Target, an ACT domain-containing protein from a bacterial candidate phylum, possibly one domain of a longer chain: MKEFRLSLPHRPSELANVAEALARKGVNLKSVAGLSEGNKATIALVGHDVNALRQALQEARIRFEEVELLTVEMEDQPGQLADLAAKLSNAGVNLTSLYVLGKEGGKVQLGLTTDQVPKAKKALGQ

Starting binder, a 66-residue minibinder: SKSKYLNFYGEAKSGDSKEKFKVGAEFSSEEDIEKALEEFKEILKTKKSAQELMVAMVDVLMKYAS

The two are predicted to dock like this:
């Protein structure tokens, strides 16, 4: 599973152009959010169909980066997330993103991104 | 049914630097999104590290996400 990161000039029209381009290509986006900092805007896209999203961005000639999204399943109980975060922190892993991907049968599937993917995989037993 | 995936971008100070983070979840109703955002307002008033904010906010998402 992938997180797609788009870096755009900070202009209101740039985000709208990206959303329009993806809609014209028939990409079904789950979510779009943006953060602006100075003259740059960062957009993160997460969706189930990685190949379709990649192709749409390439065809629209939008610059993007793909980041590996590590998936973890845990019990949906108090304190479980804090224990996971502590395990990763004790292994020297800093998280940049943390997503709830789904909940089923008393369990939660999480997606996470980090700059320390090998360390994170080792700490998660992956 | 209609599902909405909400990404939230945040920023927190860590020593002399700022750390950016993202949290998100899928929701089945706008009411659940509004409840999550209301709790986020209280969390964001606290002076916490980026990882502490991520954990607190994702705990909220786990309450309301589908």
């Amino acid at each position: 599973m992938k997180e797609f990161r788009l870096s755009l000039p900070h202009r209101p029209s740039e985000l709208a152009n990206v959303a329009e381009a993806l809609a014209r290509k028939g990409v079904n986006l789950k979510s779009v959010a943006g953060l602006s900092e100075g003259n740059k805007a960062t957009i993160a896209l997460v969706g189930h169909d990685v190949n379709a999203l990649r192709q749409a961005l390439q065809e629209a000639r939008i610059r993007f980066e793909e980041v590996e999204l590590l998936t973890v399943e845990m019990e949906d109980q108090p304190g479980q997330l804090a224990d996971l975060a502590a395990k990763l922190s004790n292994a020297g892993v800093n998280l940049t993103s943390l997503y709830v991907l789904g909940k089923e049968g008393g369990k939660v599937q999480l997606g996470l991104t980090t700059d320390q993917v090998p360390k994170a995989k080792k700490a998660l037993g992956q | 049914s209609k599902s909405k995936y909400l990404n939230f971008y945040g920023e927190a100070k860590s020593g002399d630097s700022k750390e950016k983070f993202k949290v998100g979840a899928e929701f089945s109703s706008e009411e659940d999104i509004e409840k999550a955002l209301e709790e986020f307002k209280e969390i964001l008033k606290t002076k916490k590290s980026a990882q502490e904010l991520m954990v607190a906010m994702v705990d909220v998402l786990m309450k309301y996400a589908s």

ACT domains are small folds best known as regulatory modules, often ones that sense amino acids. The site here combines the target's strand residues K30 to E37, T42 to A44 and T96 to K103 with a helix that offers L81, A82 and A85. Most of it is greasy, with charge at E37, K30 and K103.

The binder meets it with two strands and its second helix. On strand 1, Y5 lay against the target's K30, S31 and Y99, while N7 and Y9 covered A33 and A44. On strand 2, K22 and G24 paired backbone to backbone with T96, L98 and V100, A25 sat on V100, and K20 formed a salt bridge with E37. From helix 2, M54, V55, V58 and M62 reached L81, L95, L98 and M74. Everything below, structures and verdicts alike, is a prediction model's reading of the interface and not a laboratory measurement.

### N7S

The first design made one replacement in strand 1, asparagine to serine at position 7. In the parent sequence, N7 hydrogen-bonded to the target's S31, used its side chain to bond the backbone of A44, and rested on A33.

This design outperformed the parent sequence in silico and took its place. S7 was modelled against V32, with N7's listed contacts gone. Nearby, the binder's Y9 gained a side-chain bond to the backbone of T42 and gave up its packing on A33. The contact list became shorter at position 7, so it doesn't account for the gain; a smaller side chain may simply have fitted better.

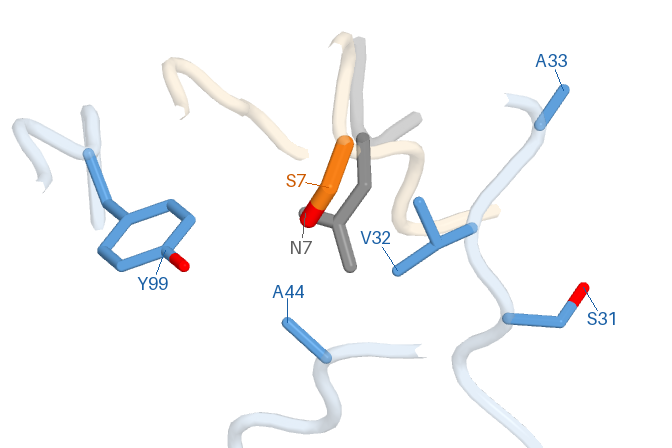
Close-up of N7S, with the old side chain in gray, the new one in orange and the target's S31, V32, A33, A44 and Y99 in blue. Only one of the repeated predictions is pictured each time, with dashes for its possible hydrogen bonds; a bond that most other predictions lack is treated as absent in the text.

### F8D/G24N/M62I

Three replacements came together here. F8, in strand 1, had no steady contact with the target. G24, in strand 2, paired through its backbone with the target's L98 and V100. M62, in helix 2, nestled among M74, L81 and V108, and its backbone bonded to K103.

The combination ranked far lower than the parent sequence, which was kept. The model did not settle on a placement for the variant, so there are no new contacts to read. Changing a glycine at a strand pairing and a long greasy side chain in a greasy pocket could each have cost something, but the design can't divide the blame.

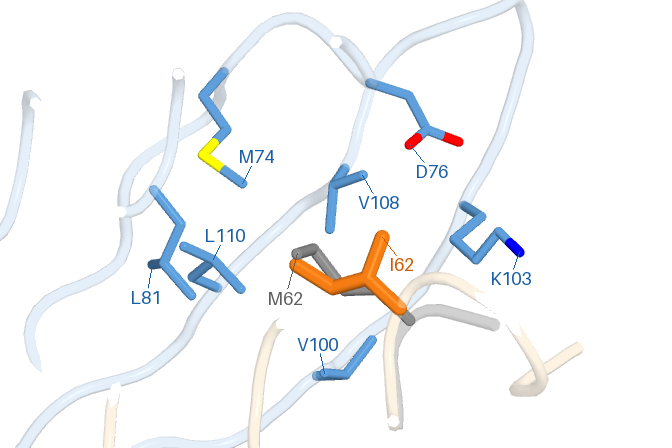
Close-up of M62I, with the target's M74, D76, L81, V100, K103, V108 and L110 drawn.

### L6K/A25L/S66N

L6, in strand 1, made only slight contact with the target's S31. A25, in strand 2, sat directly on V100. S66, the last residue of the chain, came just within reach of G102 and K103. The replacements were lysine, leucine and asparagine, in that order.

By the model, this design was much less likely to bind, and the parent sequence stood. Again no reliable placement emerged. A25 had the firmest contact of the three, and leucine is considerably bulkier than alanine, but with three changes at once that remains only a suspicion.

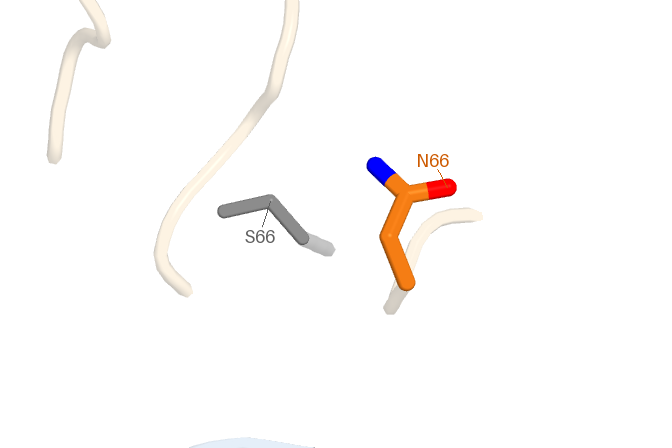
Close-up of S66N, where no target residue lies close enough to be drawn.

### A25M

This design changed position 25 alone, from alanine to methionine. A25 is the strand 2 residue whose small side chain rested on the target's V100.

The replacement was predicted to be strongly deleterious and was not carried forward. The variant had no dependable pose, so methionine's own contacts are unknown. Because methionine is as greasy as the site around it, the likelier problem is size: there may be little spare room between strand 2 and V100.

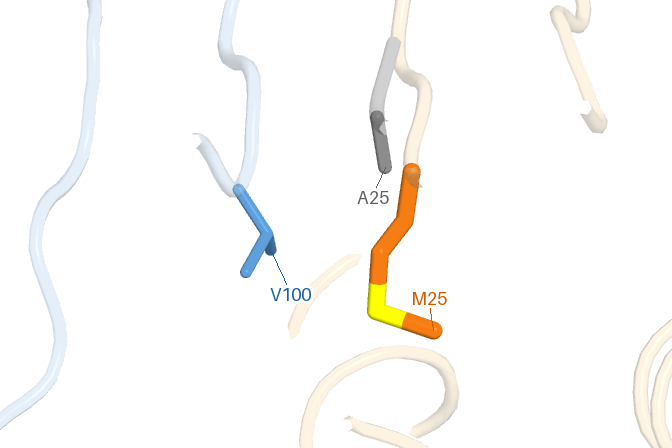
Close-up of A25M, with the target's V100 drawn.

### V23K/A25W/M62W

Here V23, a strand 2 residue that grazed the target's L98 and Y99, became lysine. A25, against V100, became tryptophan. M62, in helix 2 among M74, L81 and V108, also became tryptophan.

The design ranked far below the parent sequence, which remained in place. The model offered no trustworthy arrangement for it. Tryptophan at 25 is larger still than methionine, which fits the idea of a tight spot, but the shares of V23K and M62W can't be separated out.

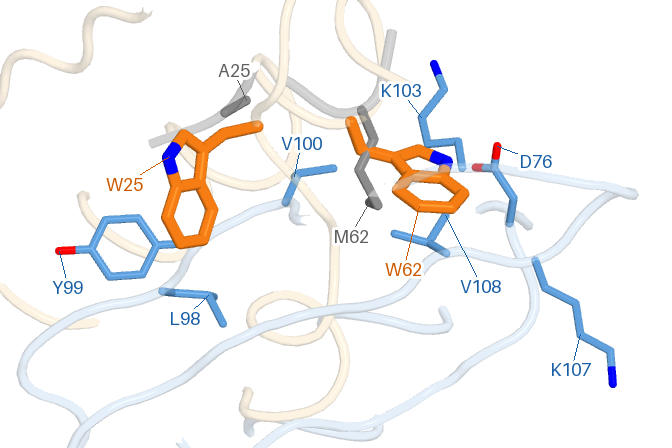
Close-up of M62W and A25W, the variant laid onto the earlier design's pose, with the target's D76, L98, Y99, V100, K103, K107 and V108 drawn.

### L61Q

L61 lies in helix 2, next to M62, and only brushed the target's V100. Glutamine replaced it.

For so slight a contact the predicted effect was severe: the design was far less likely to bind, by the model, and the parent sequence held. No settled pose was available for Q61. The lost contact is too small to explain the result. A polar group in place of a greasy one may matter more to the binder's own packing than to the interface, though the contacts can't show that.

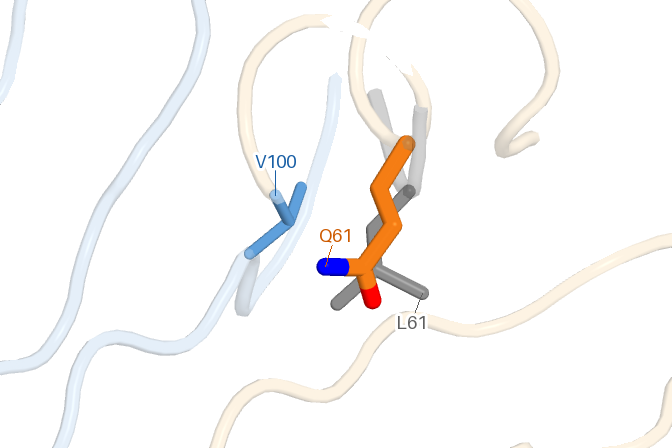
Close-up of L61Q, with the target's V100 drawn.

### K47P

K47 sits in the loop leading into helix 2 and had no lasting contact with the target. This design put proline there.

It underperformed the parent sequence in silico, by a plain margin but not an extreme one, and was dropped. The placement was uncertain, and with no contact to lose, the interface gives no explanation.

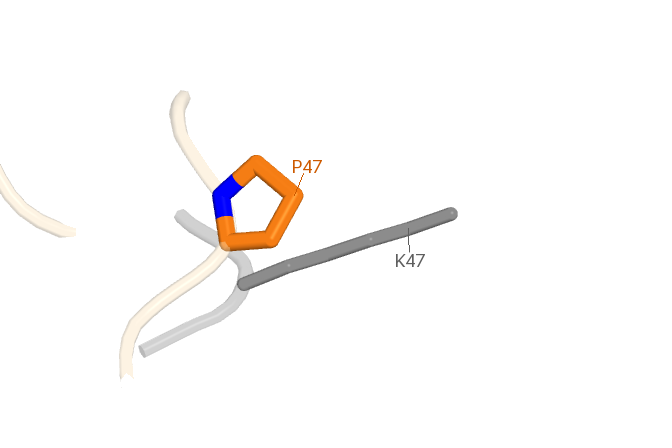
Close-up of K47P, where no target residue lies close enough to be drawn.

### M62Q

Position 62 was now changed by itself, methionine to glutamine. M62 packed against the target's M74, L81 and V108, and its backbone bonded to K103.

The replacement was predicted to be deleterious, and the parent sequence stayed. Q62 could not be placed with confidence. Glutamine is about as long as methionine but polar, so the likely cost is a polar group set among the greasy side chains of M74, L81 and V108.

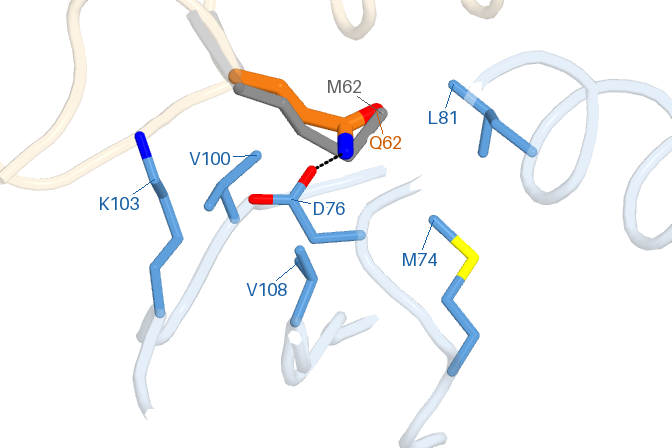
Close-up of M62Q, with the target's M74, D76, L81, V100, K103 and V108 drawn.

### G24A

Glycine 24 returned on its own, this time as alanine, the smallest side chain that could be added. Its role was the backbone pairing of strand 2 with the target's L98 and V100.

The design ranked lower than the parent sequence and was set aside. The pairing survived in the model, and A24 also touched Y99. Around it, Y5 and S7 of the binder gained bonds to the backbones of L29 and V32, while Y9 lost its bond to T42 and K22 its packing on A44. On paper this is a fair exchange, so the contacts don't settle the matter; even one added methyl group may crowd the strand.

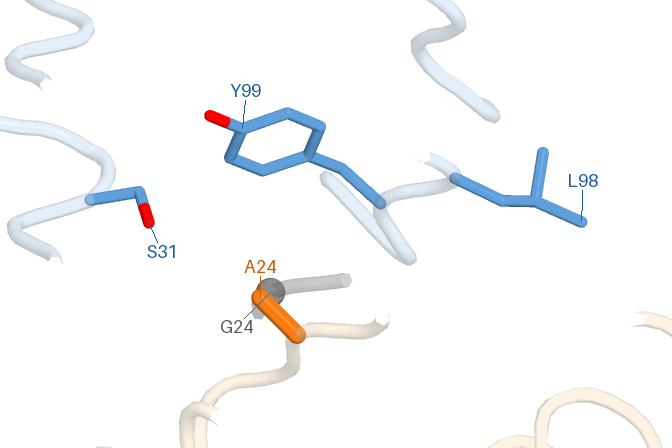
Close-up of G24A, with the target's S31, L98 and Y99 drawn.

### Y9M

Y9, in strand 1, lay over the target's V32, G34 and T42, and its side chain bonded to the backbone of T42. Methionine replaced it.

This design ranked higher and became the parent sequence. M9 was modelled on L35 and T42, a shorter list with no hydrogen bond. The gain therefore isn't visible in the count of partners, but a flexible, greasy side chain is a reasonable match for this largely nonpolar patch.

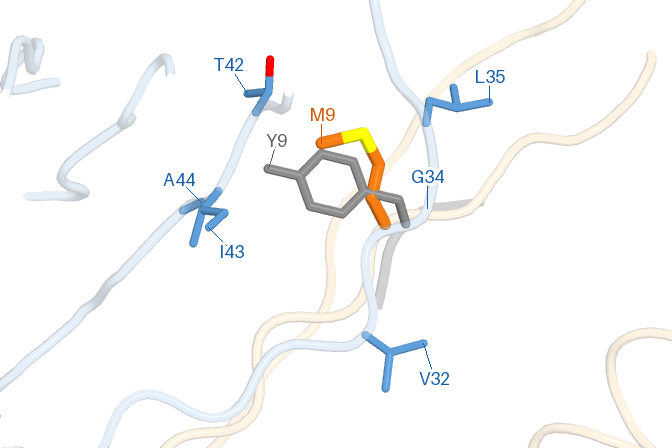
Close-up of Y9M, with the target's V32, G34, L35, T42, I43 and A44 drawn.

### G10L/K22V/D59Q

G10, in strand 1, had no steady partner on the target. K22, in strand 2, paired through its backbone with T96 and L98, hydrogen-bonded to S97, packed on A44 and S97, and sat near R5, which carries the same charge. D59, in helix 2, scarcely met L81. They became leucine, valine and glutamine.

Together the three replacements were predicted to be strongly beneficial, and the design became the parent sequence. V22 kept the backbone pairing and packed on S97 and Y99, Q59 settled on L81, and L10 only skimmed L35. The whole pose shifted: Y5 gained K30, Y99 and a bond to the backbone of V100, while helix 2 gave up some packing on A82, A85 and S97. Removing a positive charge near R5 is a plausible contributor, but no single change can claim the gain.

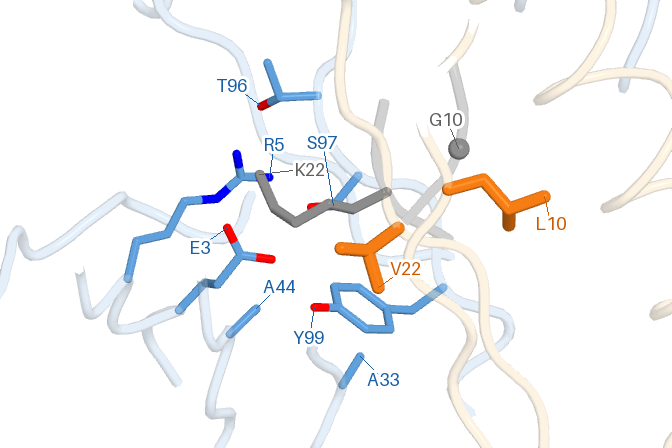
Close-up of K22V and G10L, with the target's E3, R5, A33, A44, T96, S97 and Y99 drawn.

### F8L

F8, in strand 1, made light contact with the target's A33. This design replaced it with leucine, greasy but not aromatic.

The predicted penalty was large, and the parent sequence was kept. L8 touched A33 just as lightly, and the only listed loss was Y5's packing on V100. That seems too little to explain such a drop. The aromatic ring may do work inside the binder that target contacts don't record.

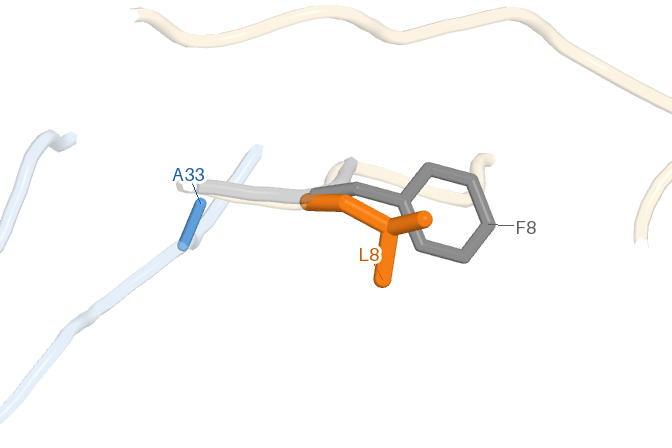
Close-up of F8L, with the target's A33 drawn.

### E11I

E11, near the end of strand 1, sat close to the target's E37, two negative charges side by side. Isoleucine took its place.

The design ranked far lower, and the parent sequence went on unchanged. I11 did pack on L35 and E37, K18 gained a salt bridge with E37, and K20 gained a hydrogen bond to T42. Against that, K20 lost its packing on L35 and T42, and V22 its packing on S97. The tally is mixed and doesn't explain the size of the drop, though a greasy side chain beside a charged one may be a poor match.

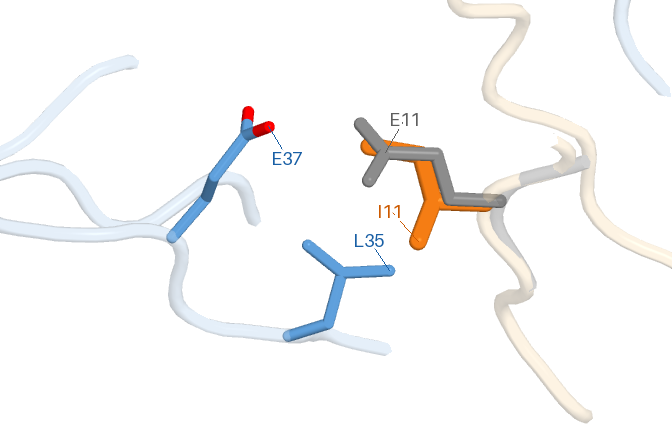
Close-up of E11I, with the target's L35 and E37 drawn.

### S3I/S14D/A56E

None of these three positions had a steady contact with the target: S3 near the start of the chain, S14 at the end of strand 1, and A56 in helix 2. They became isoleucine, aspartate and glutamate.

The trio underperformed the parent sequence and was not adopted. The new residues made no lasting contact either, and the one listed change was V55 losing its packing on A85. The contacts don't say which replacement did the harm.

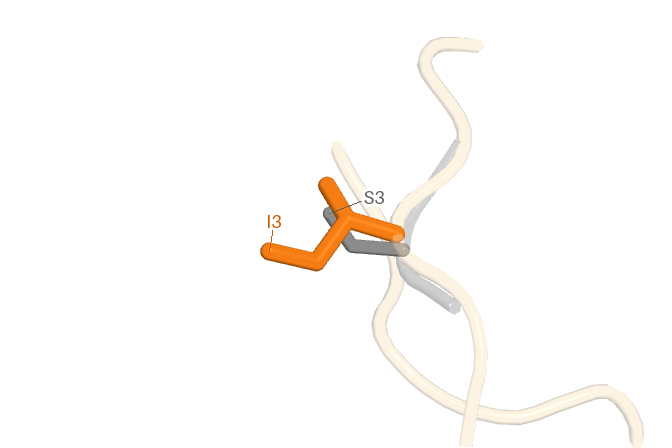
Close-up of S3I, where no target residue lies close enough to be drawn.

### L37R

L37 belongs to helix 1, which stays clear of the target. Arginine replaced it.

The replacement was predicted to be neutral, so the parent sequence was retained. R37 made no steady contact, as L37 had made none, which fits a position that plays no direct part in the interface.

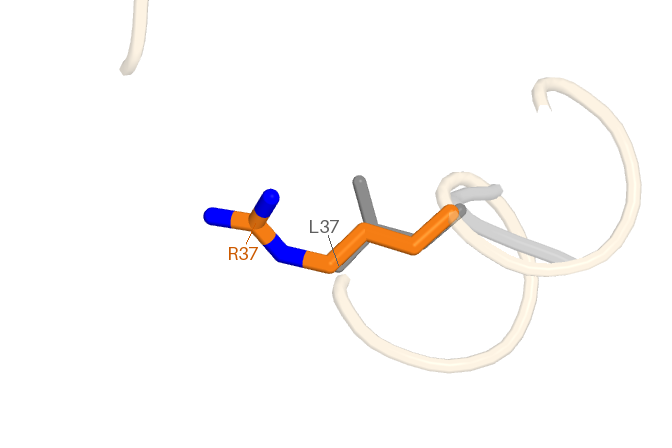
Close-up of L37R, where no target residue lies close enough to be drawn.

### M54L

M54 is the helix 2 residue that covered the target's L95, T96 and L98. This design swapped it for leucine, also greasy but shorter.

It was far less likely to bind, by the model, and the parent sequence stayed. L54 had no dependable placement. Since greasiness was preserved, the difference probably lies in shape: methionine's longer, more flexible side chain may fill this spot better.

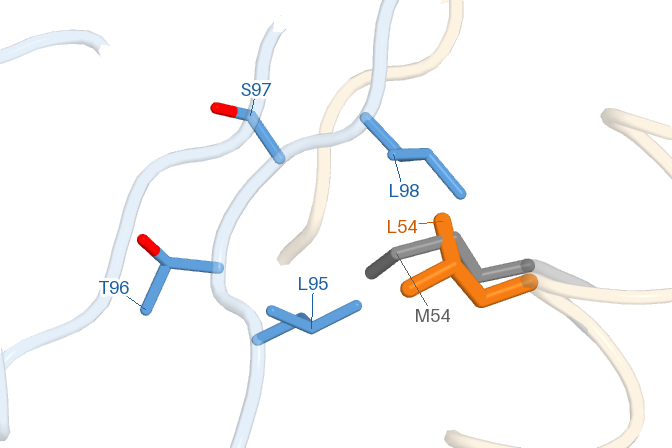
Close-up of M54L, with the target's L95, T96, S97 and L98 drawn.

### S14D/S49P/L53Y

S14D appeared again, now with proline at S49, in the loop before helix 2, and tyrosine at L53, inside that helix. None of the three original residues held a steady contact with the target.

The design ranked far below the parent sequence, which was kept. The new side chains stayed off the target too. M54 gained packing on S97 and V55 lost A85, shifts too small to explain the fall, and the three replacements can't be told apart.

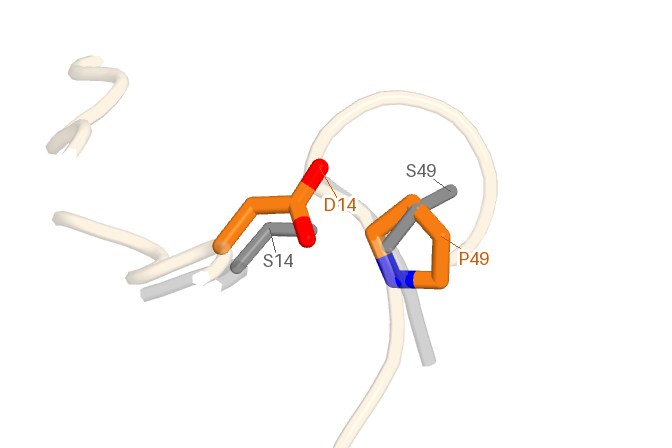
Close-up of S14D and S49P, where no target residue lies close enough to be drawn.

### The final design

The best design overall was the one that arose from G10L/K22V/D59Q, built on N7S and Y9M. It ranked far higher than the starting binder, and its predicted interface is a confident one, though whether it binds in reality is unknown.

Final sequence: SKSKYLSFMLEAKSGDSKEKFVVGAEFSSEEDIEKALEEFKEILKTKKSAQELMVAMVQVLMKYAS

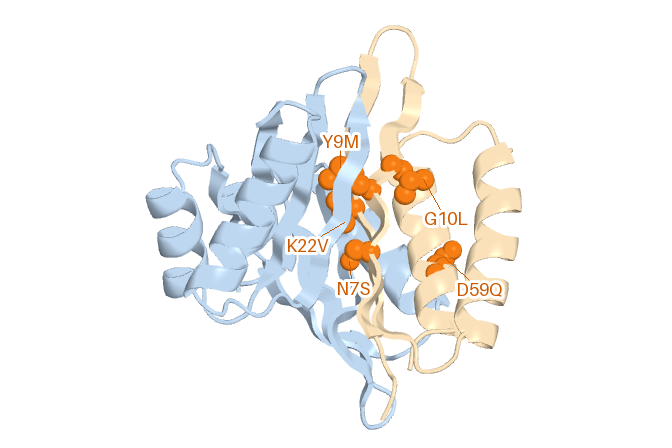
The whole final complex, with the target in pale blue, the binder in pale orange and the side chains that differ from the start shown as orange spheres.

### What this target wants from a binder

The predictions favor a strand laid along the target's T96 to V100, with small residues where it runs closest. In strand 2, G24 is best left as glycine, since even alanine was marked down. A25 should stay small: methionine alone was heavily penalized, and the designs carrying leucine or tryptophan there fell just as far, though in company. At position 22, valine is favored over lysine, with the caution that it arrived alongside two other changes.

In strand 1, a small serine at 7 and a flexible, greasy methionine at 9 suit the surface from V32 to A44. F8 should remain aromatic and E11 acidic, even though their target contacts give little reason why. Y5 reaches K30, S31, Y99 and V100, and K20 pairs its charge with E37; neither was varied, so their value is inferred from contacts alone.

Helix 2 should present long, greasy side chains. M54 covers L95, T96 and L98, and even leucine was a poor substitute. M62 sits by M74 and L81, where polar glutamine was disfavored. V55 and V58 complete that face but were never tested.

The predictions also advise against bulk at 25, polar groups at 61 and 62, and proline at 47. Distance from the target is no guarantee of freedom: L37R was neutral, but K47P was not, and neither were the groups of changes that included S14D.